Engineer: The target is an Spx/MgsR family RNA polymerase-binding regulatory protein from Spirosomataceae: MITIYGIPNCDMIKKTMDWFKANNIVYQFHDYRKEGISAEKLKEWISQAPLDKVFNKNSTTYKELPEEVKNAIVDEESAIKAMMESTSIIKRPIVDDNGKLMVVGFKADQFKVIFTPDAQ

The starting nanobody, numbered sequentially, is: EVQLVESGGGLVQPGGSLRLSCAASRFLENFPYTYWVRQAPGKGLEWVSEINVILDNTKYPDSVKGRFTISRDNAKNTLYLQMNSLRPEDTAVYYCAARRPFYSGNSRIIEEYRGQGTLVTVSS

Folding the sequences together gives this model.
Amino acid sequence: MITIYGIPNCDMIKKTMDWFKANNIVYQFHDYRKEGISAEKLKEWISQAPLDKVFNKNSTTYKELPEEVKNAIVDEESAIKAMMESTSIIKRPIVDDNGKLMVVGFKADQFKVIFTPDAQ
Amino acid sequence: EVQLVESGGGLVQPGGSLRLSCAASRFLENFPYTYWVRQAPGKGLEWVSEINVILDNTKYPDSVKGRFTISRDNAKNTLYLQMNSLRPEDTAVYYCAARRPFYSGNSRIIEEYRGQGTLVTVSS
Repeated sequence: MITIYGIPNCDMIKKTMDWFKANNIVYQFHDYRKEGISAEKLKEWISQAPLDKVFNKNSTTYKELPEEVKNAIVDEESAIKAMMESTSIIKRPIVDDNGKLMVVGFKADQFKVIFTPDAQ
Repeated sequence: EVQLVESGGGLVQPGGSLRLSCAASRFLENFPYTYWVRQAPGKGLEWVSEINVILDNTKYPDSVKGRFTISRDNAKNTLYLQMNSLRPEDTAVYYCAARRPFYSGNSRIIEEYRGQGTLVTVSS
């Protein structure tokens, strides 16, 4: 079962959902703001990709953290805690298929290669 | 169909190095997962490295970590395996492979190709 993780009022999330609908791919949507995120899910993703692929250092929320707080994020455990406390630090969209991390971010060319029979 | 052809195998002394190449006939960029496996004499297949270009991730088992480095050049349709500090236990036929999981509707399908292999012998 494909699940899109993000927030509903984000342009990239809307583009992702529209792309999946246009390609007749059934998905569930996980709203970070309503449902939060578990440590177990974050650990599952980080086992499949580098932390920087999941953790959004470019988010306004992360950039506005005090420098001492940023410096305390030094390992997977502290990064997971930070992301659970503020889901805006998590990259979006994330597309997951029954625990397999498929893609991070909306990139139409990657979506085509992964989610359709067609190749570039 | 993609054809994969390995080269660069041969006889090398313990502690030596080899660089394996895997030439793809076309479109390696359509395969987000590319990897090397090996088969030692009388043994099953053992995974030795992988690149996932969607997630920017490389993986190695402990048996080769720190000694082997996978890389790829999509412009040349070529996958590489740099093997350093070789040991007799690394003697095997080495195969490259390319894999694309994709969807037809909600059915996930795996398109995968594997080469014919190149022999690496590590011996005094």

Analyst: Every structure and effect discussed here comes from a computed prediction, not a measurement.

Engineer: What does E29S do in the binder's CDR1?

Analyst: Glu29 only grazes the target's Gln120. Predicted binding is essentially unchanged, so the parent stays. Ser29 hydrogen-bonds to Gln120, but a bond to the chain's presumably mobile end may be worth little.

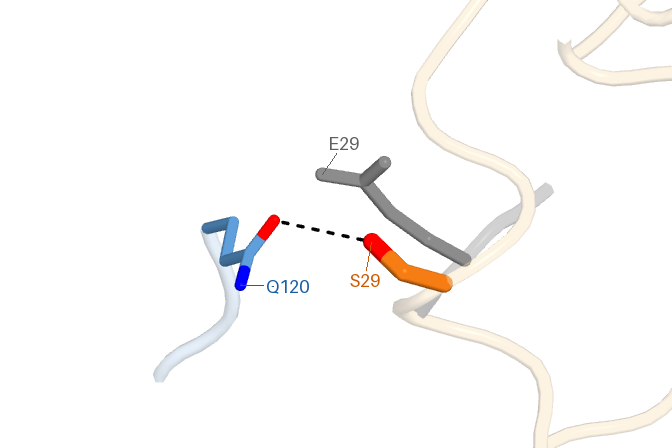
E29S beside target Gln120, with the old side chain gray, the new one orange and target residues blue. Here and below, any dashes link polar atoms that lie close in one sampled model; the discussion ignores those that don't recur across predictions.

Engineer: What about L55F/R108L?

Analyst: Leu55 in CDR2 rests on target Ala49 and Leu101, and Arg108 in CDR3 forms a salt bridge with target Asp97. The pair is computed to be unfavorable. Phe55 adds target Val103, but the salt bridge disappears, as does binder Ile54's backbone bond to target Lys53. Those losses may outweigh the extra packing.

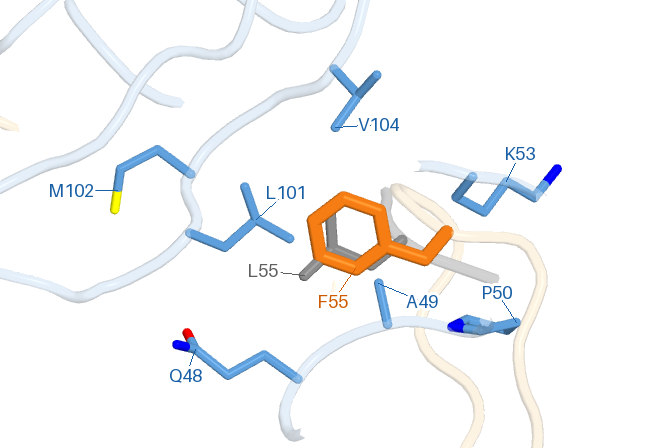
L55F among target Ala49, Lys53 and Leu101.

Engineer: And Y103R, in CDR3?

Analyst: Tyr103 lies against target Ile2, Asp97, Met102 and Phe115, and hydrogen-bonds to Asp97. The mutant is far less likely to bind, by the model, and has no reliable placement. This largely nonpolar patch probably suits an aromatic ring better than a flexible, charged chain.

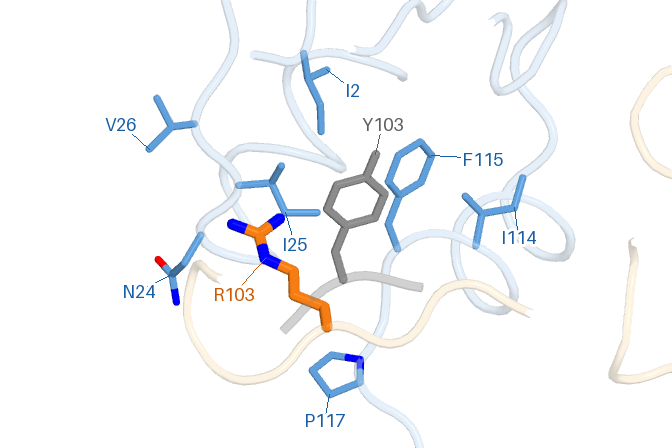
Y103R with target Ile2, Ile25 and Phe115.

Engineer: How does N30R/N57K fare?

Analyst: Asn30 in CDR1 touches target Ala119 and bonds to the Gln120 backbone. Asn57 in CDR2 bonds to the target's Gln48 backbone and touches Ala49 and Pro50. Predicted binding is weaker. Arg30 keeps only Ala119, while Lys57 shifts to target Ser47 and Gln48. Either rearrangement could be responsible.

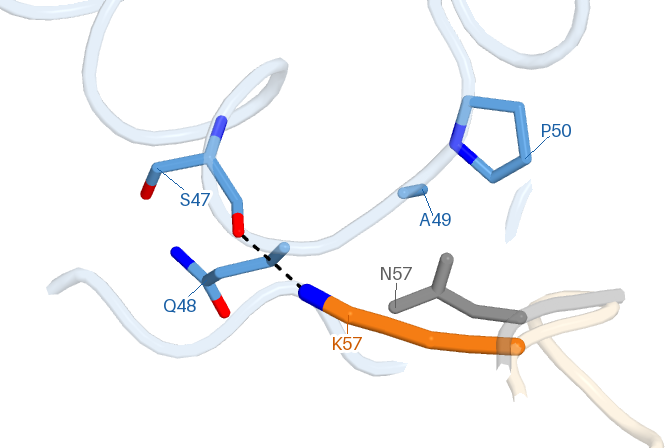
N57K alongside target Ser47 through Pro50.

Engineer: What happens with Y33N/I54D?

Analyst: Tyr33 in CDR1 brushes target Lys100, and Ile54 in CDR2 sits against target Val103, Gln110 and Ile114, its backbone bonded to Lys53. These mutations are predicted to be very harmful, leaving no dependable pose. A carboxylate on that mostly greasy surface is a plausible cause, though neither change is isolated.

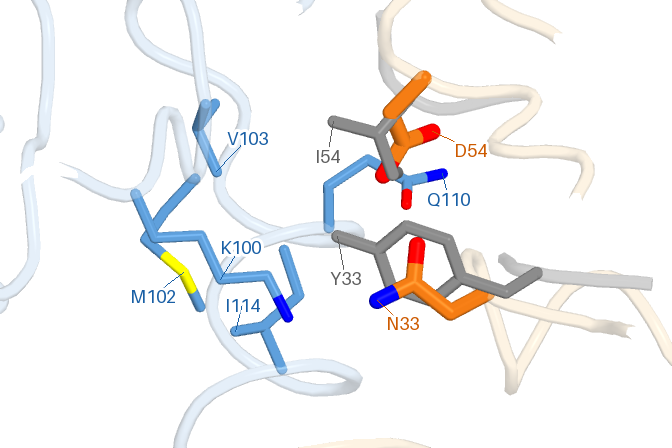
Y33N/I54D near target Lys100, Val103 and Ile114.

Engineer: And P32L/F102Y?

Analyst: Pro32 in CDR1 contacts target Val113, while Phe102 in CDR3 contacts target Thr116 and Pro117. Predicted binding is much weaker. The complex is too uncertain for contacts to explain why, but replacing proline could alter the loop, or the added hydroxyl could fit poorly.

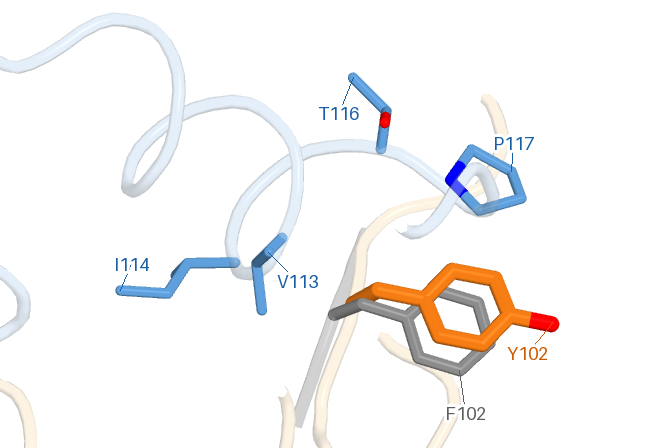
F102Y, overlaid on the parent's pose, near target Thr116 and Pro117.

Engineer: What does N57T/R100M do?

Analyst: Asn57 holds the target's Gln48 to Pro50 stretch, and Arg100 in CDR3 hydrogen-bonds to the target backbone at Val113, Thr116 and Pro117. The combination is computed to be highly unfavorable, with no convincing docked arrangement. Methionine cannot donate arginine's hydrogen bonds, which may matter alongside the loss of Asn57.

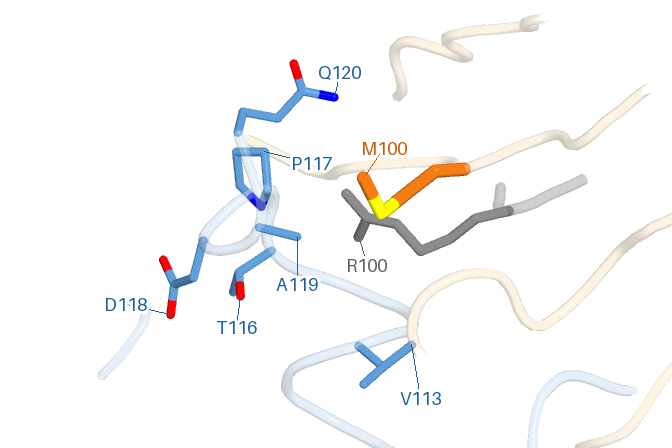
R100M facing target Val113, Thr116 and Pro117.

Engineer: What about N30R/P101I?

Analyst: Asn30 meets target Ala119 and Gln120, while Pro101 in CDR3 skims target Val113 and Ile114. Predicted binding is stronger, and this mutant becomes the parent. Arg30 bonds to the target's Val113 and Thr116 backbone and forms a salt bridge with Asp118. Ile101 makes only light contacts, and binder Lys59 gains a bond to the target's Ser47 backbone. Arg30 lacks its new contacts in N30R/N57K, so they may depend on the accompanying mutation.

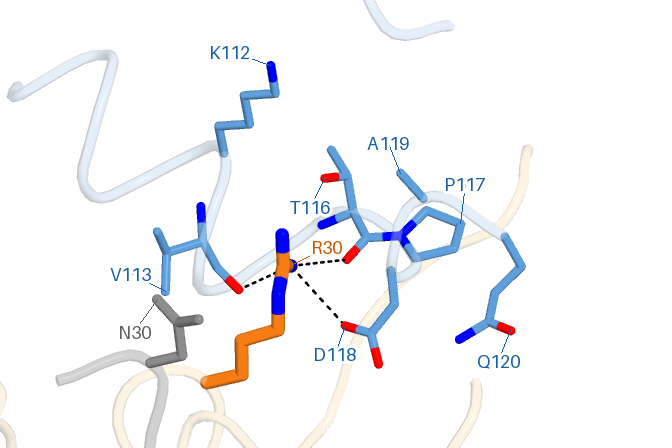
N30R with target Val113, Thr116 and Asp118.

Engineer: How about N106R/S107T, in CDR3?

Analyst: Asn106 leans on target Val26, and Ser107 has no lasting contact. The pair is predicted to be helpful and is carried forward. Arg106 still meets Val26 and Thr107 remains unengaged, so the contacts don't explain the gain.

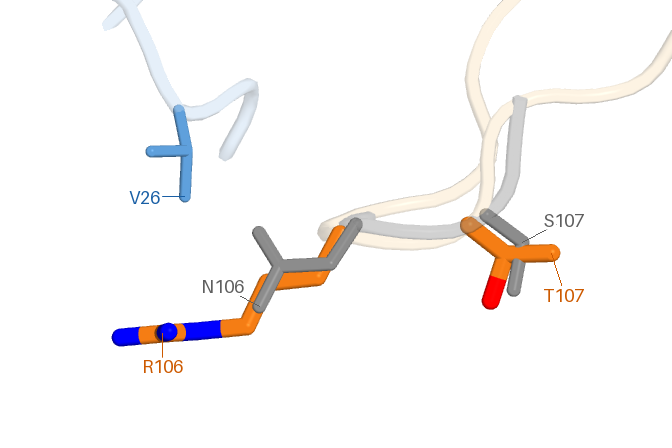
N106R/S107T near target Val26.

Engineer: What does F102V do?

Analyst: Phe102 now covers target Phe115, Thr116 and Pro117. By the model, this mutant is much less likely to bind. Val102 touches the same residues, suggesting that a small, branched side chain cannot reproduce the ring's fit.

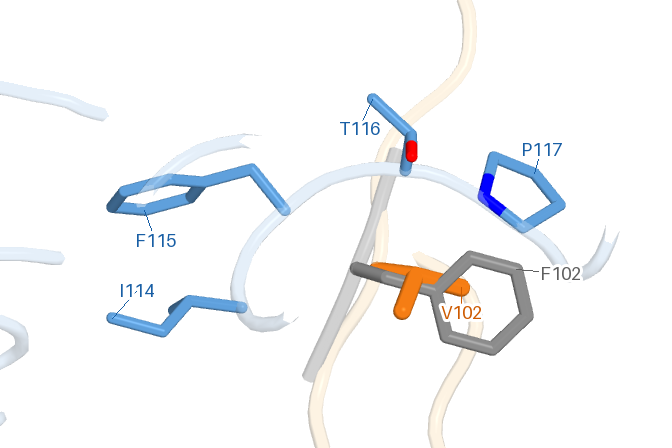
F102V against target Phe115, Thr116 and Pro117.

Engineer: And N57Y/F102T?

Analyst: Asn57 sits along target Gln48 to Pro50, and Phe102 along target Phe115 to Pro117. Predicted binding is far weaker. Tyr57 retains only Pro50 and loses the backbone bond. Thr102 keeps its neighbors but is shaped like valine, so both mutations may contribute.

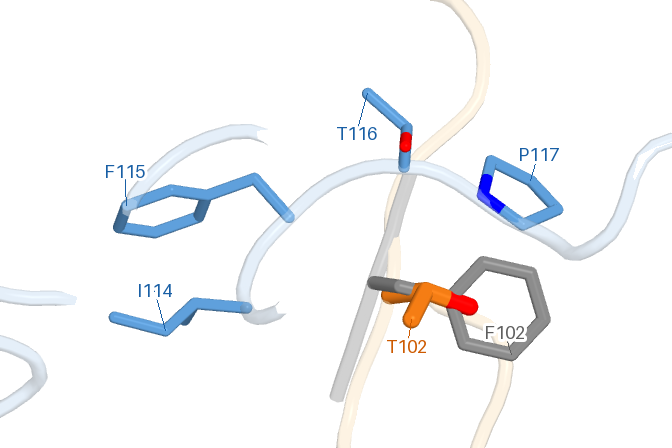
F102T beside target Ile114 through Pro117.

Engineer: What comes of N57W/S104Y?

Analyst: Asn57 has its bond to the target's Gln48 backbone, and Ser104 in CDR3 just reaches target Pro117. The mutant is computed to be strongly unfavorable. Yet Trp57 preserves the old contacts and Tyr104 settles against Pro117. Added bulk might cause strain, but the contacts offer no explanation.

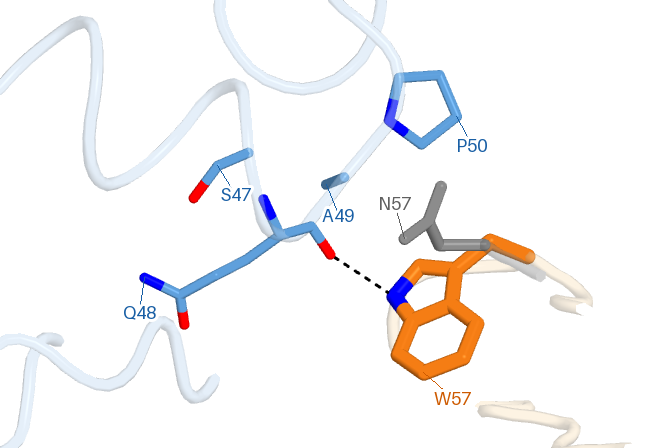
N57W next to target Gln48, Ala49 and Pro50.

Engineer: What about F102S?

Analyst: This removes the ring lying on target Phe115 to Pro117. It is predicted to be harmful, though less so than F102V. Ser102 keeps Thr116 and Pro117 but loses Phe115. Size alone therefore seems insufficient as an explanation, and valine's branching near the backbone may carry an extra cost.

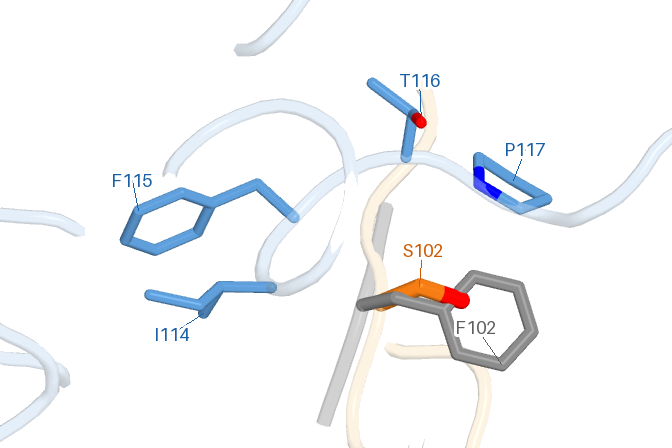
F102S with target Phe115, Thr116 and Pro117.

Engineer: How does Y33W fare?

Analyst: In this parent, Tyr33 rests against target Lys100. The mutant is more likely to bind, by the model, and becomes the new parent. Trp33 keeps Lys100 and adds target Met102, probably because its larger ring spans the nonpolar parts of both side chains.

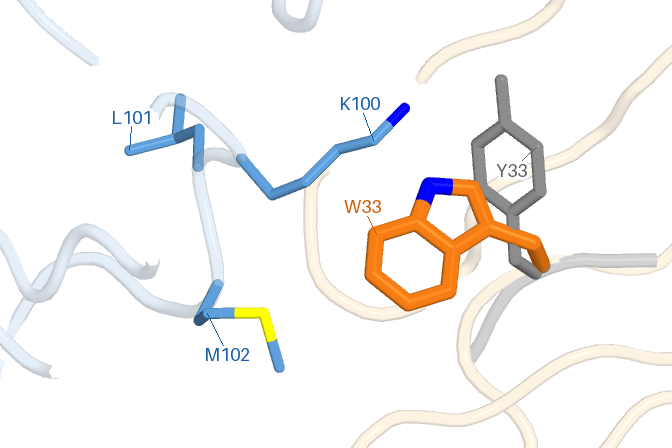
Y33W by target Lys100, Leu101 and Met102.

Engineer: And R30L?

Analyst: Arg30 now bonds to the target backbone at Val113, Thr116 and Pro117, and pairs with Asp118. The mutation is computed to be unfavorable. Leu30 merely brushes Val113, which suggests that the carbonyls and acid around this helix end favor a positively charged hydrogen-bond donor.

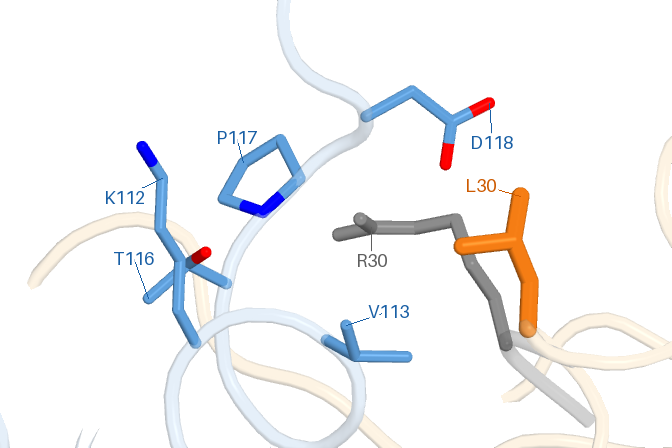
R30L near target Val113, Thr116, Pro117 and Asp118.

Engineer: What does L55H/K59R do in CDR2?

Analyst: Leu55 contacts target Ala49 and Leu101, and Lys59 bonds to the target's Ser47 backbone. Predicted binding weakens. His55 adds contact with target Val103 and a bond to the Leu101 backbone, but Arg59 loses the Ser47 bond. That loss, or the cost of burying a polar ring, may outweigh the gains.

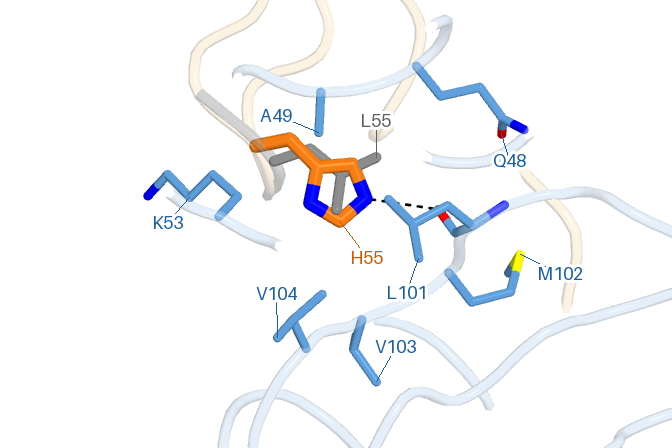
L55H among target Ala49, Leu101 and Val103.

Engineer: What happens with F102Y/R108P?

Analyst: Phe102 lies on target Phe115 to Pro117, and Arg108 pairs with target Asp97. Together the mutations are predicted to be severely harmful. Tyr102 keeps the ring's contacts, while Pro108 loses hold of the target. The missing salt bridge and a constrained backbone are plausible causes, although tyrosine cannot be cleared.

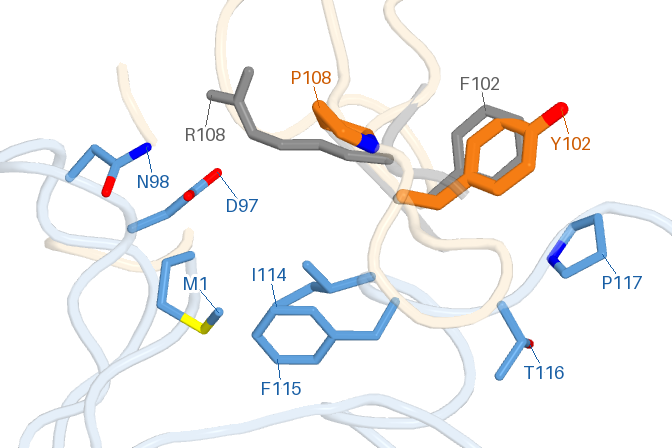
F102Y/R108P with target Asp97 and Phe115 through Pro117.

Engineer: And L55A/R100L?

Analyst: Leu55 sits on target Ala49 and Leu101, and Arg100 now forms a salt bridge with target Asp118. Binding is far less likely, by the model, which cannot place the mutant with confidence. Reduced nonpolar packing and the lost charge pair may both contribute.

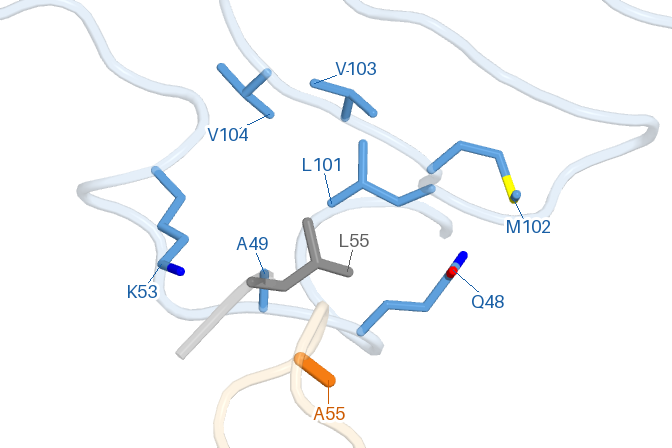
L55A beside target Ala49, Leu101 and Val103.

Engineer: Which design comes out best overall?

Analyst: The one carrying N30R/Y33W/P101I/N106R/S107T. Its predicted binding is much stronger than the starting design's, and its interface is confidently modelled: EVQLVESGGGLVQPGGSLRLSCAASRFLERFPWTYWVRQAPGKGLEWVSEINVILDNTKYPDSVKGRFTISRDNAKNTLYLQMNSLRPEDTAVYYCAARRIFYSGRTRIIEEYRGQGTLVTVSS

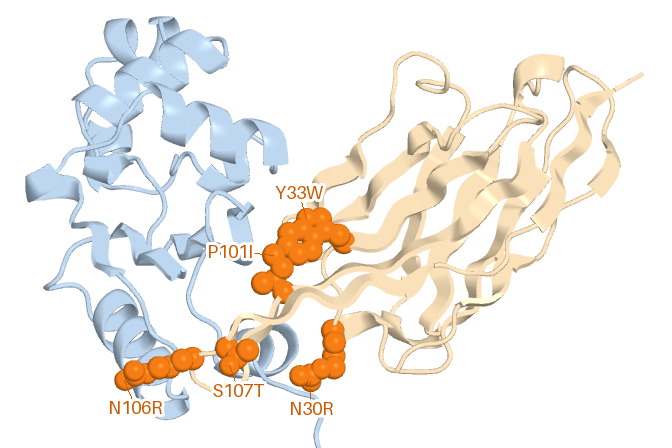
The whole complex, with the target pale blue, the binder pale orange and the mutated side chains as orange spheres.

Engineer: So what does this target want from a binder?

Analyst: The predictions favor aromatic and aliphatic packing, flanked by arginines facing the target's acids. The clearest evidence comes from single mutations. These favor binder Trp33 over target Lys100 and Met102, Phe102 on target Phe115 to Pro117, Tyr103 against target Ile2 and Asp97, and Arg30 at target Asp118 and the nearby backbone.

Paired mutations give less direct support for keeping the binder's nonpolar Ile54 and Leu55, its compact, hydrogen-bonding Asn57, and Lys59. The same goes for Arg100 and Arg108, opposite target Asp118 and Asp97 respectively. Binder Ile101, Arg106 and Thr107 belong to favorable pairs, but their individual value is unknown.

The predictions argue against shrinking the ring at binder position 102, putting charge on the nonpolar patches, or removing the salt-bridging arginines, and every pair that replaces Asn57 fares worse. An added contact alone is no assurance of stronger predicted binding.